Researcher: The target is a DUF2059 domain-containing protein from Neisseriales.

Target sequence: MEFTTVRGLVGWAFQMSAAVPVSVQTYRERVGSVMRELTPAEQKNMAMDILAKVGRLKPQEYAAIAAYFTRDIRAINEAAKALPAGWPTPLRRELTRGWANDQILERDQKTMAETYLLSEPSMTRRKQQAFRLLDAHFVTGLNVLEVQVQDCLSRPVRRDTAGGRSAVGSICYAA

Starting minibinder sequence: SKEELKEEIKEKIKELMRIHKDEAKALADAGEDVFFDVDGEKGDYKVKVYVKFDKKKDDYDVEIVDMKEKNN

Predicted starting complex, target first:
Amino acid sequence: MEFTTVRGLVGWAFQMSAAVPVSVQTYRERVGSVMRELTPAEQKNMAMDILAKVGRLKPQEYAAIAAYFTRDIRAINEAAKALPAGWPTPLRRELTRGWANDQILERDQKTMAETYLLSEPSMTRRKQQAFRLLDAHFVTGLNVLEVQVQDCLSRPVRRDTAGGRSAVGSICYAA
Amino acid sequence: SKEELKEEIKEKIKELMRIHKDEAKALADAGEDVFFDVDGEKGDYKVKVYVKFDKKKDDYDVEIVDMKEKNN
């Protein structure tokens, strides 16, 4: 299977590194045919090339992408910096972890509000703002990457189109 | 009393912050100071709170920095 989205490609690249969360199994299944054609070393090199491009993103874009795919405490802490500096730092991290966990908070908003001495409406507004800010960096970063890895993404090609190799052999030219 | 409410606030915040203890420990082990301030409200009071993770105690310390009646 070829990579059809930059999100899937980036998720696979993080999976090939040591900091891969358990939930990225789905990305591996979507790249099955590419995996069969590349040696493990070639797959590692391809993943490293993708992560190098991710590493050149703006810091907040990188941090959001890394936090989403790795859930690493360092990436969460960096991504949380996109949130207003006047908010308690553990609140910013807690909201960032929830955002990275498919927008599912670890505990309910009433409990969070009690922890940080906020009203429940204020807590709701902060959650919504946090998710919006993190989504913006995440999407912007993926859009930048999509342009840079366009040749690595497969596109539907009709059978009667002459000479077009699907992206299988050319999905991501190493480096 | 005001003093009883202060102790209740401190103990409640400690309790609710412990869900983050593993994160705080990891940050402290990496050399970061783990603390924050809260300017909030509880009952009829405006409350300023300072919270710090103490690595030696493996727990949070909470200090009520200021506590004033809202209508004062």

Modeller: All structures and changes in binding here are computational predictions, unconfirmed by measurement.

Researcher: What does Ile19Leu do in the binder's loop after helix 1?

Modeller: It is predicted to weaken binding greatly. Ile19 rests against target Arg107, whereas the leucine mutant has no reliable placement on the target. The two side chains are the same size, so isoleucine's branching near the backbone may matter. The start remains the working design.

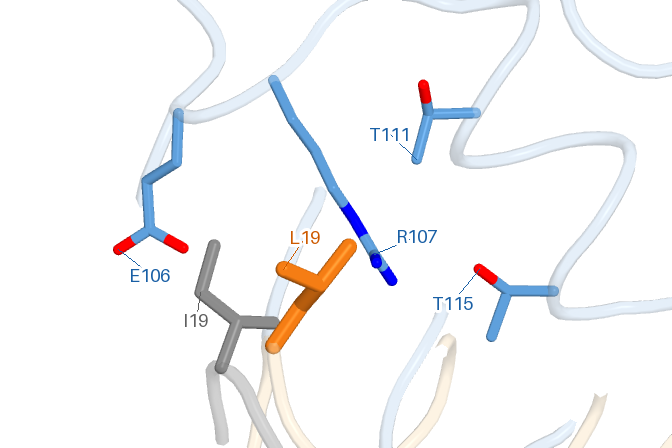
Ile19Leu is overlaid on the earlier pose near target Arg107, with the old side chain gray, the new one orange and target residues blue. In every panel, a dashed line is a polar contact in that particular model; some don't hold up in repeat predictions, and the text doesn't count them.

Researcher: And Ala26Ile, in helix 2?

Modeller: Predicted affinity increases, and this mutant becomes the working design. Alanine hardly reaches target Ile73, while isoleucine packs against it. The larger side chain probably covers hydrophobic surface that a methyl group leaves exposed.

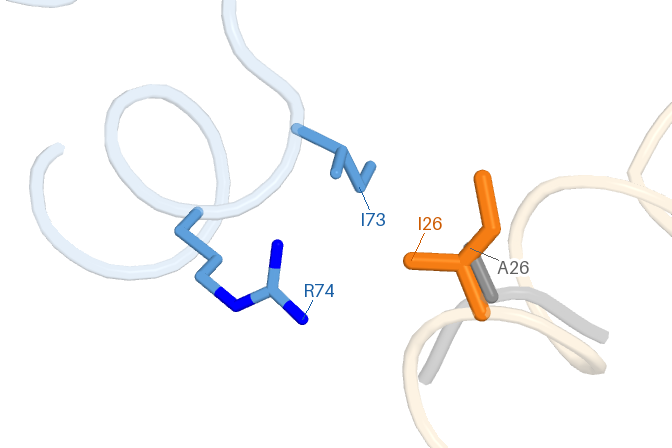
Ala26Ile is shown with target Ile73 and Arg74.

Researcher: How does Val49Arg fare in strand 2?

Modeller: Predicted affinity decreases sharply. Valine just grazes target Leu117, and with arginine no dependable complex emerges. A long, charged side chain may fit poorly near that leucine or disturb the binder's own packing.

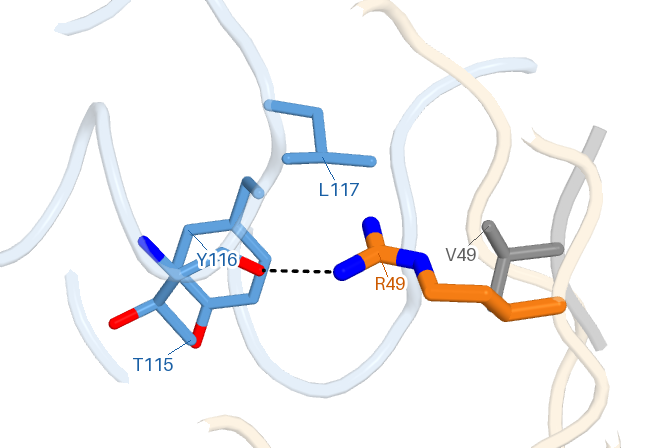
Val49Arg appears with target Thr115, Tyr116 and Leu117.

Researcher: What about Met17Leu in helix 1, with Ile19Lys and, in strand 2, Lys46Glu?

Modeller: Together they are predicted to weaken binding severely. Met17 lies against target Pro90 and Thr115, Ile19 meets target Arg107, and Lys46 has no lasting target contact. The mutant's placement is uncertain. The edits at 17 and 19 are the likelier causes, but their effects cannot be separated.

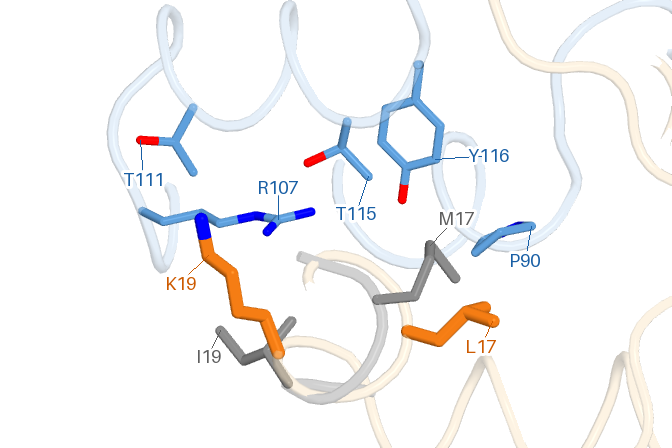
Met17Leu and Ile19Lys are overlaid on the earlier pose near target Pro90, Arg107 and Thr115.

Researcher: Suppose Glu23Asp in helix 2 comes with the strand edits Phe35Lys and Lys48Glu?

Modeller: Predicted affinity decreases greatly, with no clear binding arrangement. Glu23 forms salt bridges with target Arg93 and Arg97 and leans on target Ile73. Phe35 only brushes target Thr89, and Lys48 makes no steady contact. Aspartate keeps the charge but may lack the reach, though any of the edits could contribute.

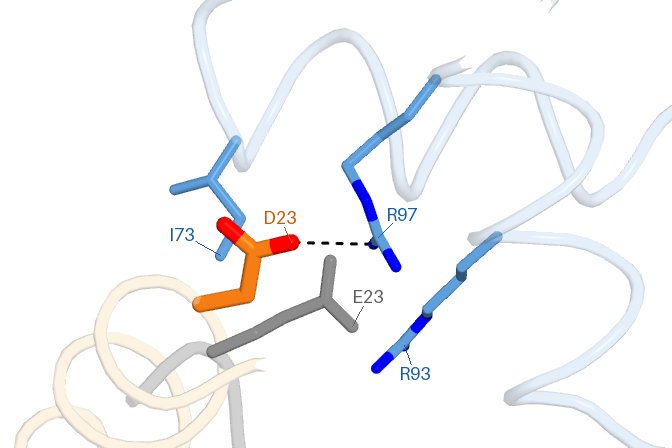
Glu23Asp is shown with target Ile73, Arg93 and Arg97.

Researcher: What happens with Glu41Phe, in strand 1?

Modeller: It is predicted to weaken binding substantially. Glutamate has only marginal contact with target Leu117, and the mutant cannot be placed with confidence. So light a contact does not explain the loss.

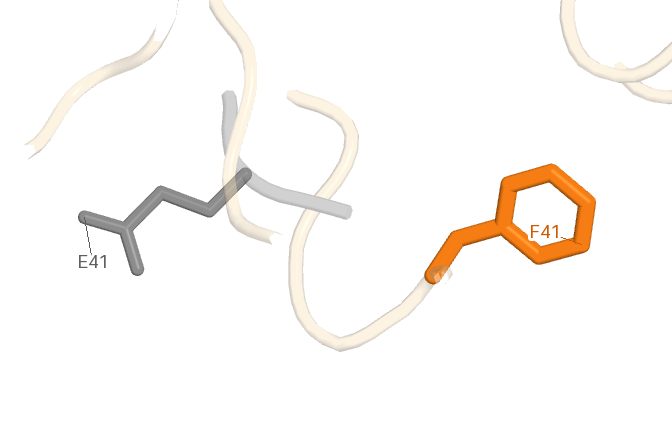
Glu41Phe is overlaid on the earlier pose.

Researcher: And Leu16Asn in helix 1, with Asp37Ile and Val38Ile in strand 1?

Modeller: This combination is predicted to strengthen binding, and all three edits enter the working design. Asn16 keeps leucine's backbone hydrogen bond to target Arg107 and its packing on target Thr115. It gives up contact with target Glu114 but adds a hydrogen bond to that threonine, a natural partner for an amide. Ile38 extends valine's packing on target Leu117 to target Tyr116, while position 37 still only skims target Pro88.

Elsewhere, binder Ile9 and Val47 now meet target Leu117, and binder Glu41 forms a backbone-to-backbone hydrogen bond with it, although binder Phe36 loses contact with target Tyr116. A closer fit around that leucine may explain the gain, but no single edit can take the credit.

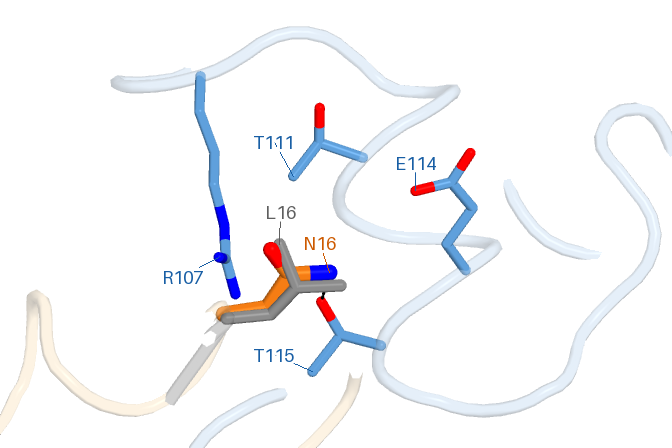
Leu16Asn appears with target Arg107, Glu114 and Thr115.

Researcher: What follows from Met17Phe with the loop edits His20Phe and Glu32Gln?

Modeller: Predicted affinity decreases steeply. Phe17 keeps methionine's contacts with target Pro90, Thr115 and Tyr116. Phe20 lies against target Pro90 and Glu94 but cannot make histidine's hydrogen bonds to target Glu94 and Arg97, and Gln32 loses a faint contact with target Asn77. Binder Phe36 gains target Thr89, but binder Ile9, Glu23 and Ile26 all lose packing. Placing a nonpolar ring among charged residues is one plausible cause.

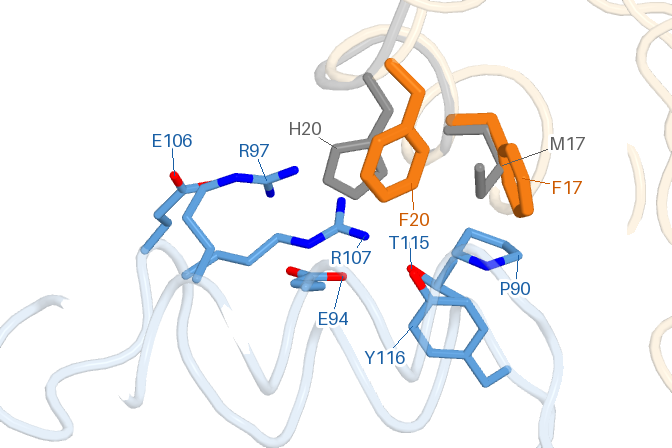
His20Phe and Met17Phe are shown with target Pro90, Glu94, Arg97 and Thr115.

Researcher: How about Ile13Tyr, in helix 1?

Modeller: Tyrosine is predicted to weaken binding greatly. Ile13 now sits at the fringe of target Thr115 and Leu117, and the mutant has no well-defined bound position. There may be too little room for the ring.

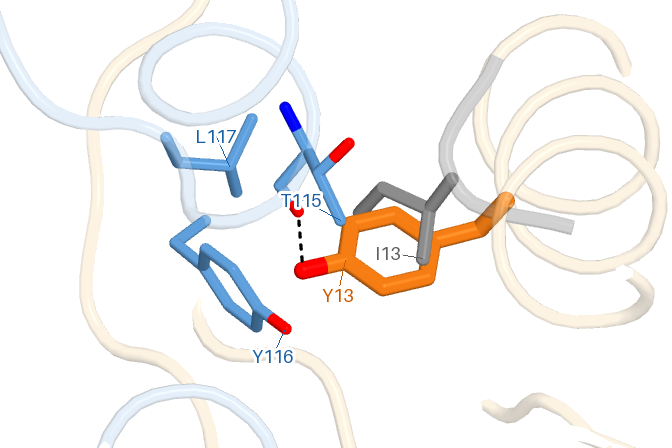
Ile13Tyr appears with target Thr115, Tyr116 and Leu117.

Researcher: What does Val49Pro do?

Modeller: It brings a large decrease in predicted affinity. Valine's glancing contact with target Leu117 gives way to an uncertain complex. Proline lacks the backbone NH used in strand pairing, and since arginine also fares badly, valine may be supporting the binder's fold.

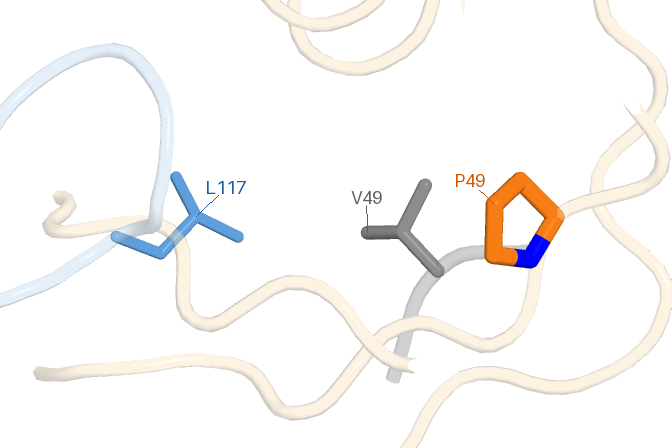
Val49Pro is overlaid on the earlier pose beside target Leu117.

Researcher: And Lys12Tyr in helix 1, together with Glu32Phe and Glu41Asp?

Modeller: They are predicted to weaken binding sharply, leaving no convincing fit. Beforehand, Lys12 and Glu32 lightly touch target Glu114 and Asn77 respectively, and Glu41 bonds to the backbone of target Leu117. Aspartate could in principle keep that bond, so the contacts identify no cause.

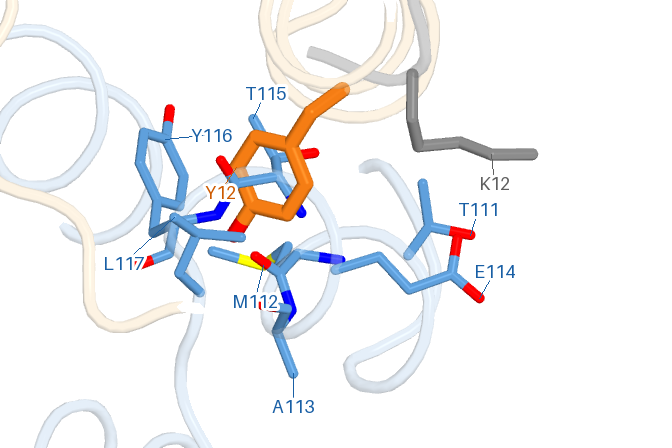
Lys12Tyr is overlaid on the earlier pose beside target residues Thr111 to Leu117.

Researcher: What about Gly40Lys, in strand 1?

Modeller: Predicted affinity decreases greatly. Glycine sits just within reach of target Leu117, and the lysine mutant's docking is unresolved. A long side chain might obstruct the close approach needed for the backbone bond of neighbouring binder Glu41.

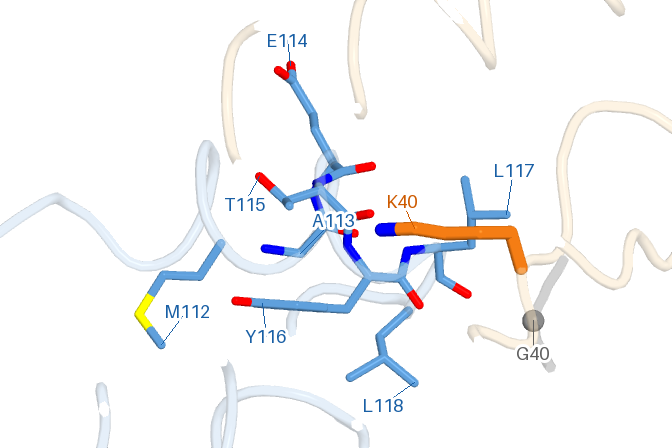
Gly40Lys is overlaid on the earlier pose beside target residues Met112 to Leu118.

Researcher: How do His20Glu, Ile38Val and Glu41Arg fare together?

Modeller: This mutant is predicted to weaken binding severely. Glu20 exchanges histidine's hydrogen bonds for salt bridges with target Arg93 and Arg97 and contact with target Pro90, but brings its negative charge close to target Glu94. Val38 keeps the same packing partners and Arg41 keeps the backbone bond, while binder Met17 loses target Tyr116. Repulsion may outweigh the new salt bridges, although the strand edits could also be responsible.

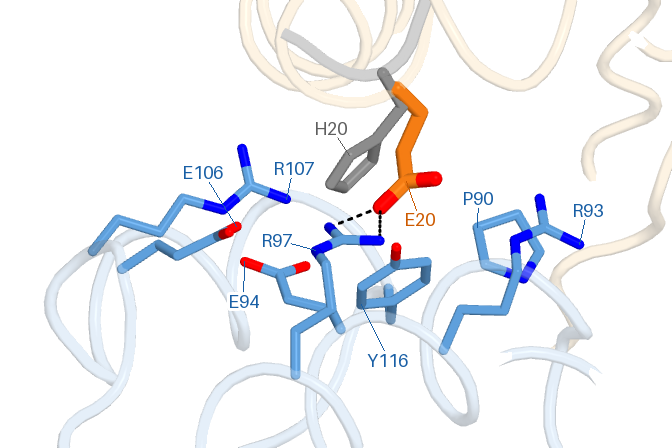
His20Glu is shown with target Pro90, Arg93, Glu94 and Arg97.

Researcher: And Leu27Pro, in helix 2?

Modeller: Predicted affinity decreases substantially. Leucine's light contacts with target Asn77 and Arg93 disappear. Binder Glu23 also loses its packing on target Ile73 and its salt bridge to target Arg93, and binder Met17 parts from target Tyr116. Proline probably distorts the helix that presents the glutamate.

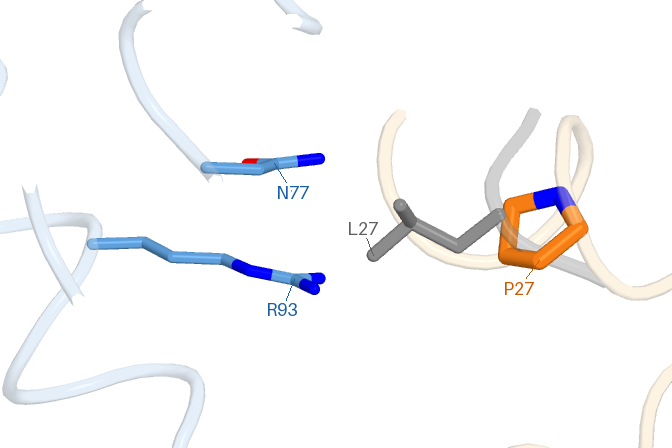
Leu27Pro appears with target Asn77 and Arg93.

Researcher: What comes of combining Ile19Gly, Glu23Leu and Glu41Gly?

Modeller: The set is predicted to weaken binding greatly, and no trustworthy pose results. Gly19 has no side chain to lay against target Arg107, and Leu23 cannot form salt bridges with target Arg93 and Arg97. Gly41 may loosen the strand that bonds to target Leu117. Their separate costs are unknown.

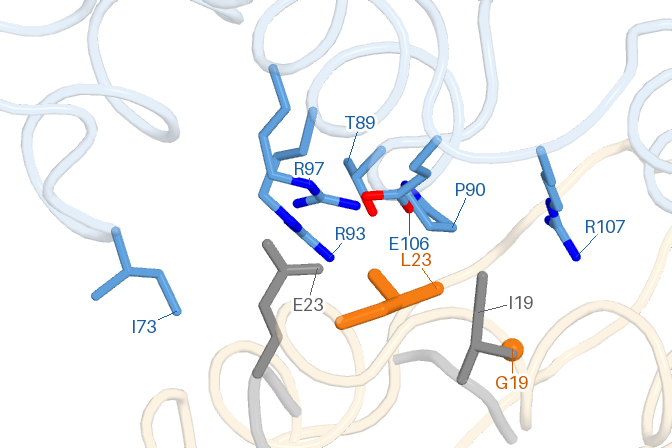
Glu23Leu and Ile19Gly are overlaid on the earlier pose near target Ile73, Arg93, Arg97 and Arg107.

Researcher: What does Phe35Asp do in strand 1?

Modeller: It is predicted to strengthen binding and joins the working design. Both side chains only brush target Thr89. Binder Leu27 gains packing on target Asn77, but binder Met17 loses target Tyr116, binder His20 loses its hydrogen bond to target Arg97, and binder Glu32 approaches the like charge of target Glu78. These mixed changes do not explain the gain.

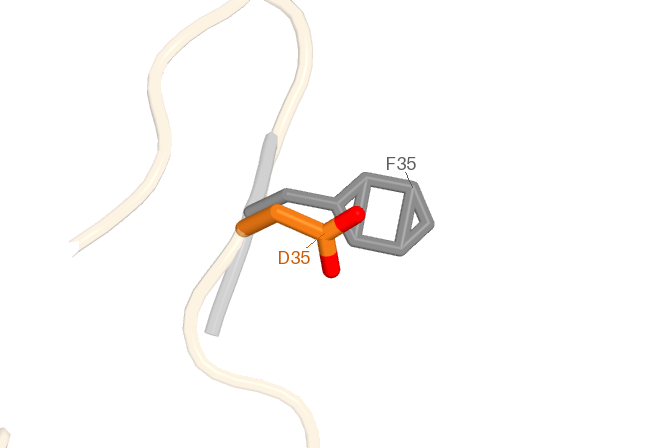
Phe35Asp is shown in close-up.

Researcher: And Asn16Leu with Glu23Asp and, in strand 1, Phe36Val?

Modeller: Predicted affinity decreases sharply, and the bound arrangement is uncertain. Leu16 lacks asparagine's amide for bonding to target Thr115, Asp23 has less reach toward target Arg93 and Arg97, and Val36 removes the ring resting on target Pro88 and Pro90. Leucine was tolerated at 16 earlier, which points tentatively to the other edits.

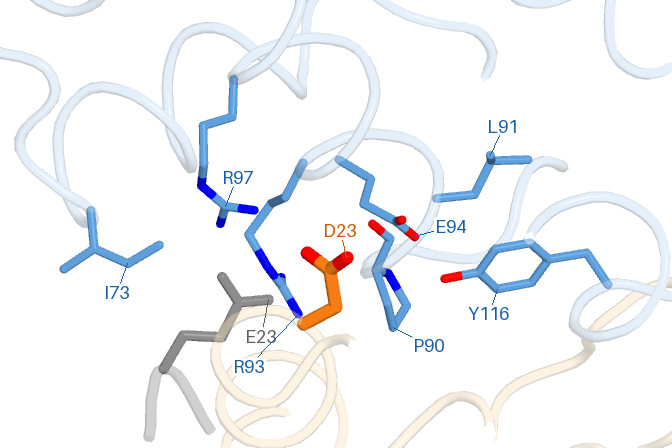
Glu23Asp is overlaid on the earlier pose near target Ile73, Arg93 and Arg97.

Researcher: Which design ranks best overall?

Modeller: The working design carrying Leu16Asn, Ala26Ile, Phe35Asp, Asp37Ile and Val38Ile, whose predicted affinity is far above the start's and whose interface is modelled with confidence.

Final sequence: SKEELKEEIKEKIKENMRIHKDEAKILADAGEDVDFIIDGEKGDYKVKVYVKFDKKKDDYDVEIVDMKEKNN

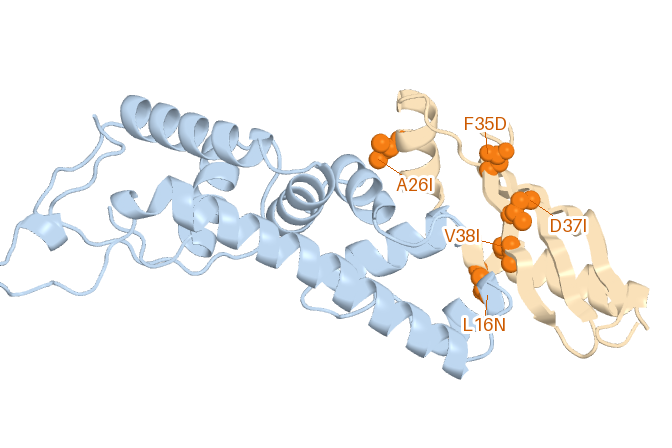
The final complex shows the target in pale blue and the binder in pale orange, with side chains that differ from the start as orange spheres.

Researcher: What does this target want from a binder?

Modeller: The predictions favor hydrophobic cover in several places: binder Ile9, Ile38 and Val47 around target Leu117, binder Met17 and Phe36 on target Pro90, and binder Ile26 on target Ile73. Binder Ile19 and Leu27 add packing against target Arg107 and Arg93 respectively.

The favored polar contacts pair binder Glu23 with target Arg93 and Arg97, binder His20 with target Glu94, binder Asn16 with target Thr115, and the backbone of binder Glu41 with that of target Leu117. Support for the choices at 16, 20, 23 and 38 comes from combined edits only. Aspartate is preferred to phenylalanine at binder position 35, for no evident reason.

On the binder, the predictions disfavor leucine at 19, proline at 27 or 49, and large substitutions near target Leu117: tyrosine at 13, lysine at 40, phenylalanine at 41 and arginine at 49. Less certainly, they argue against replacing His20 and against shortening or neutralizing Glu23.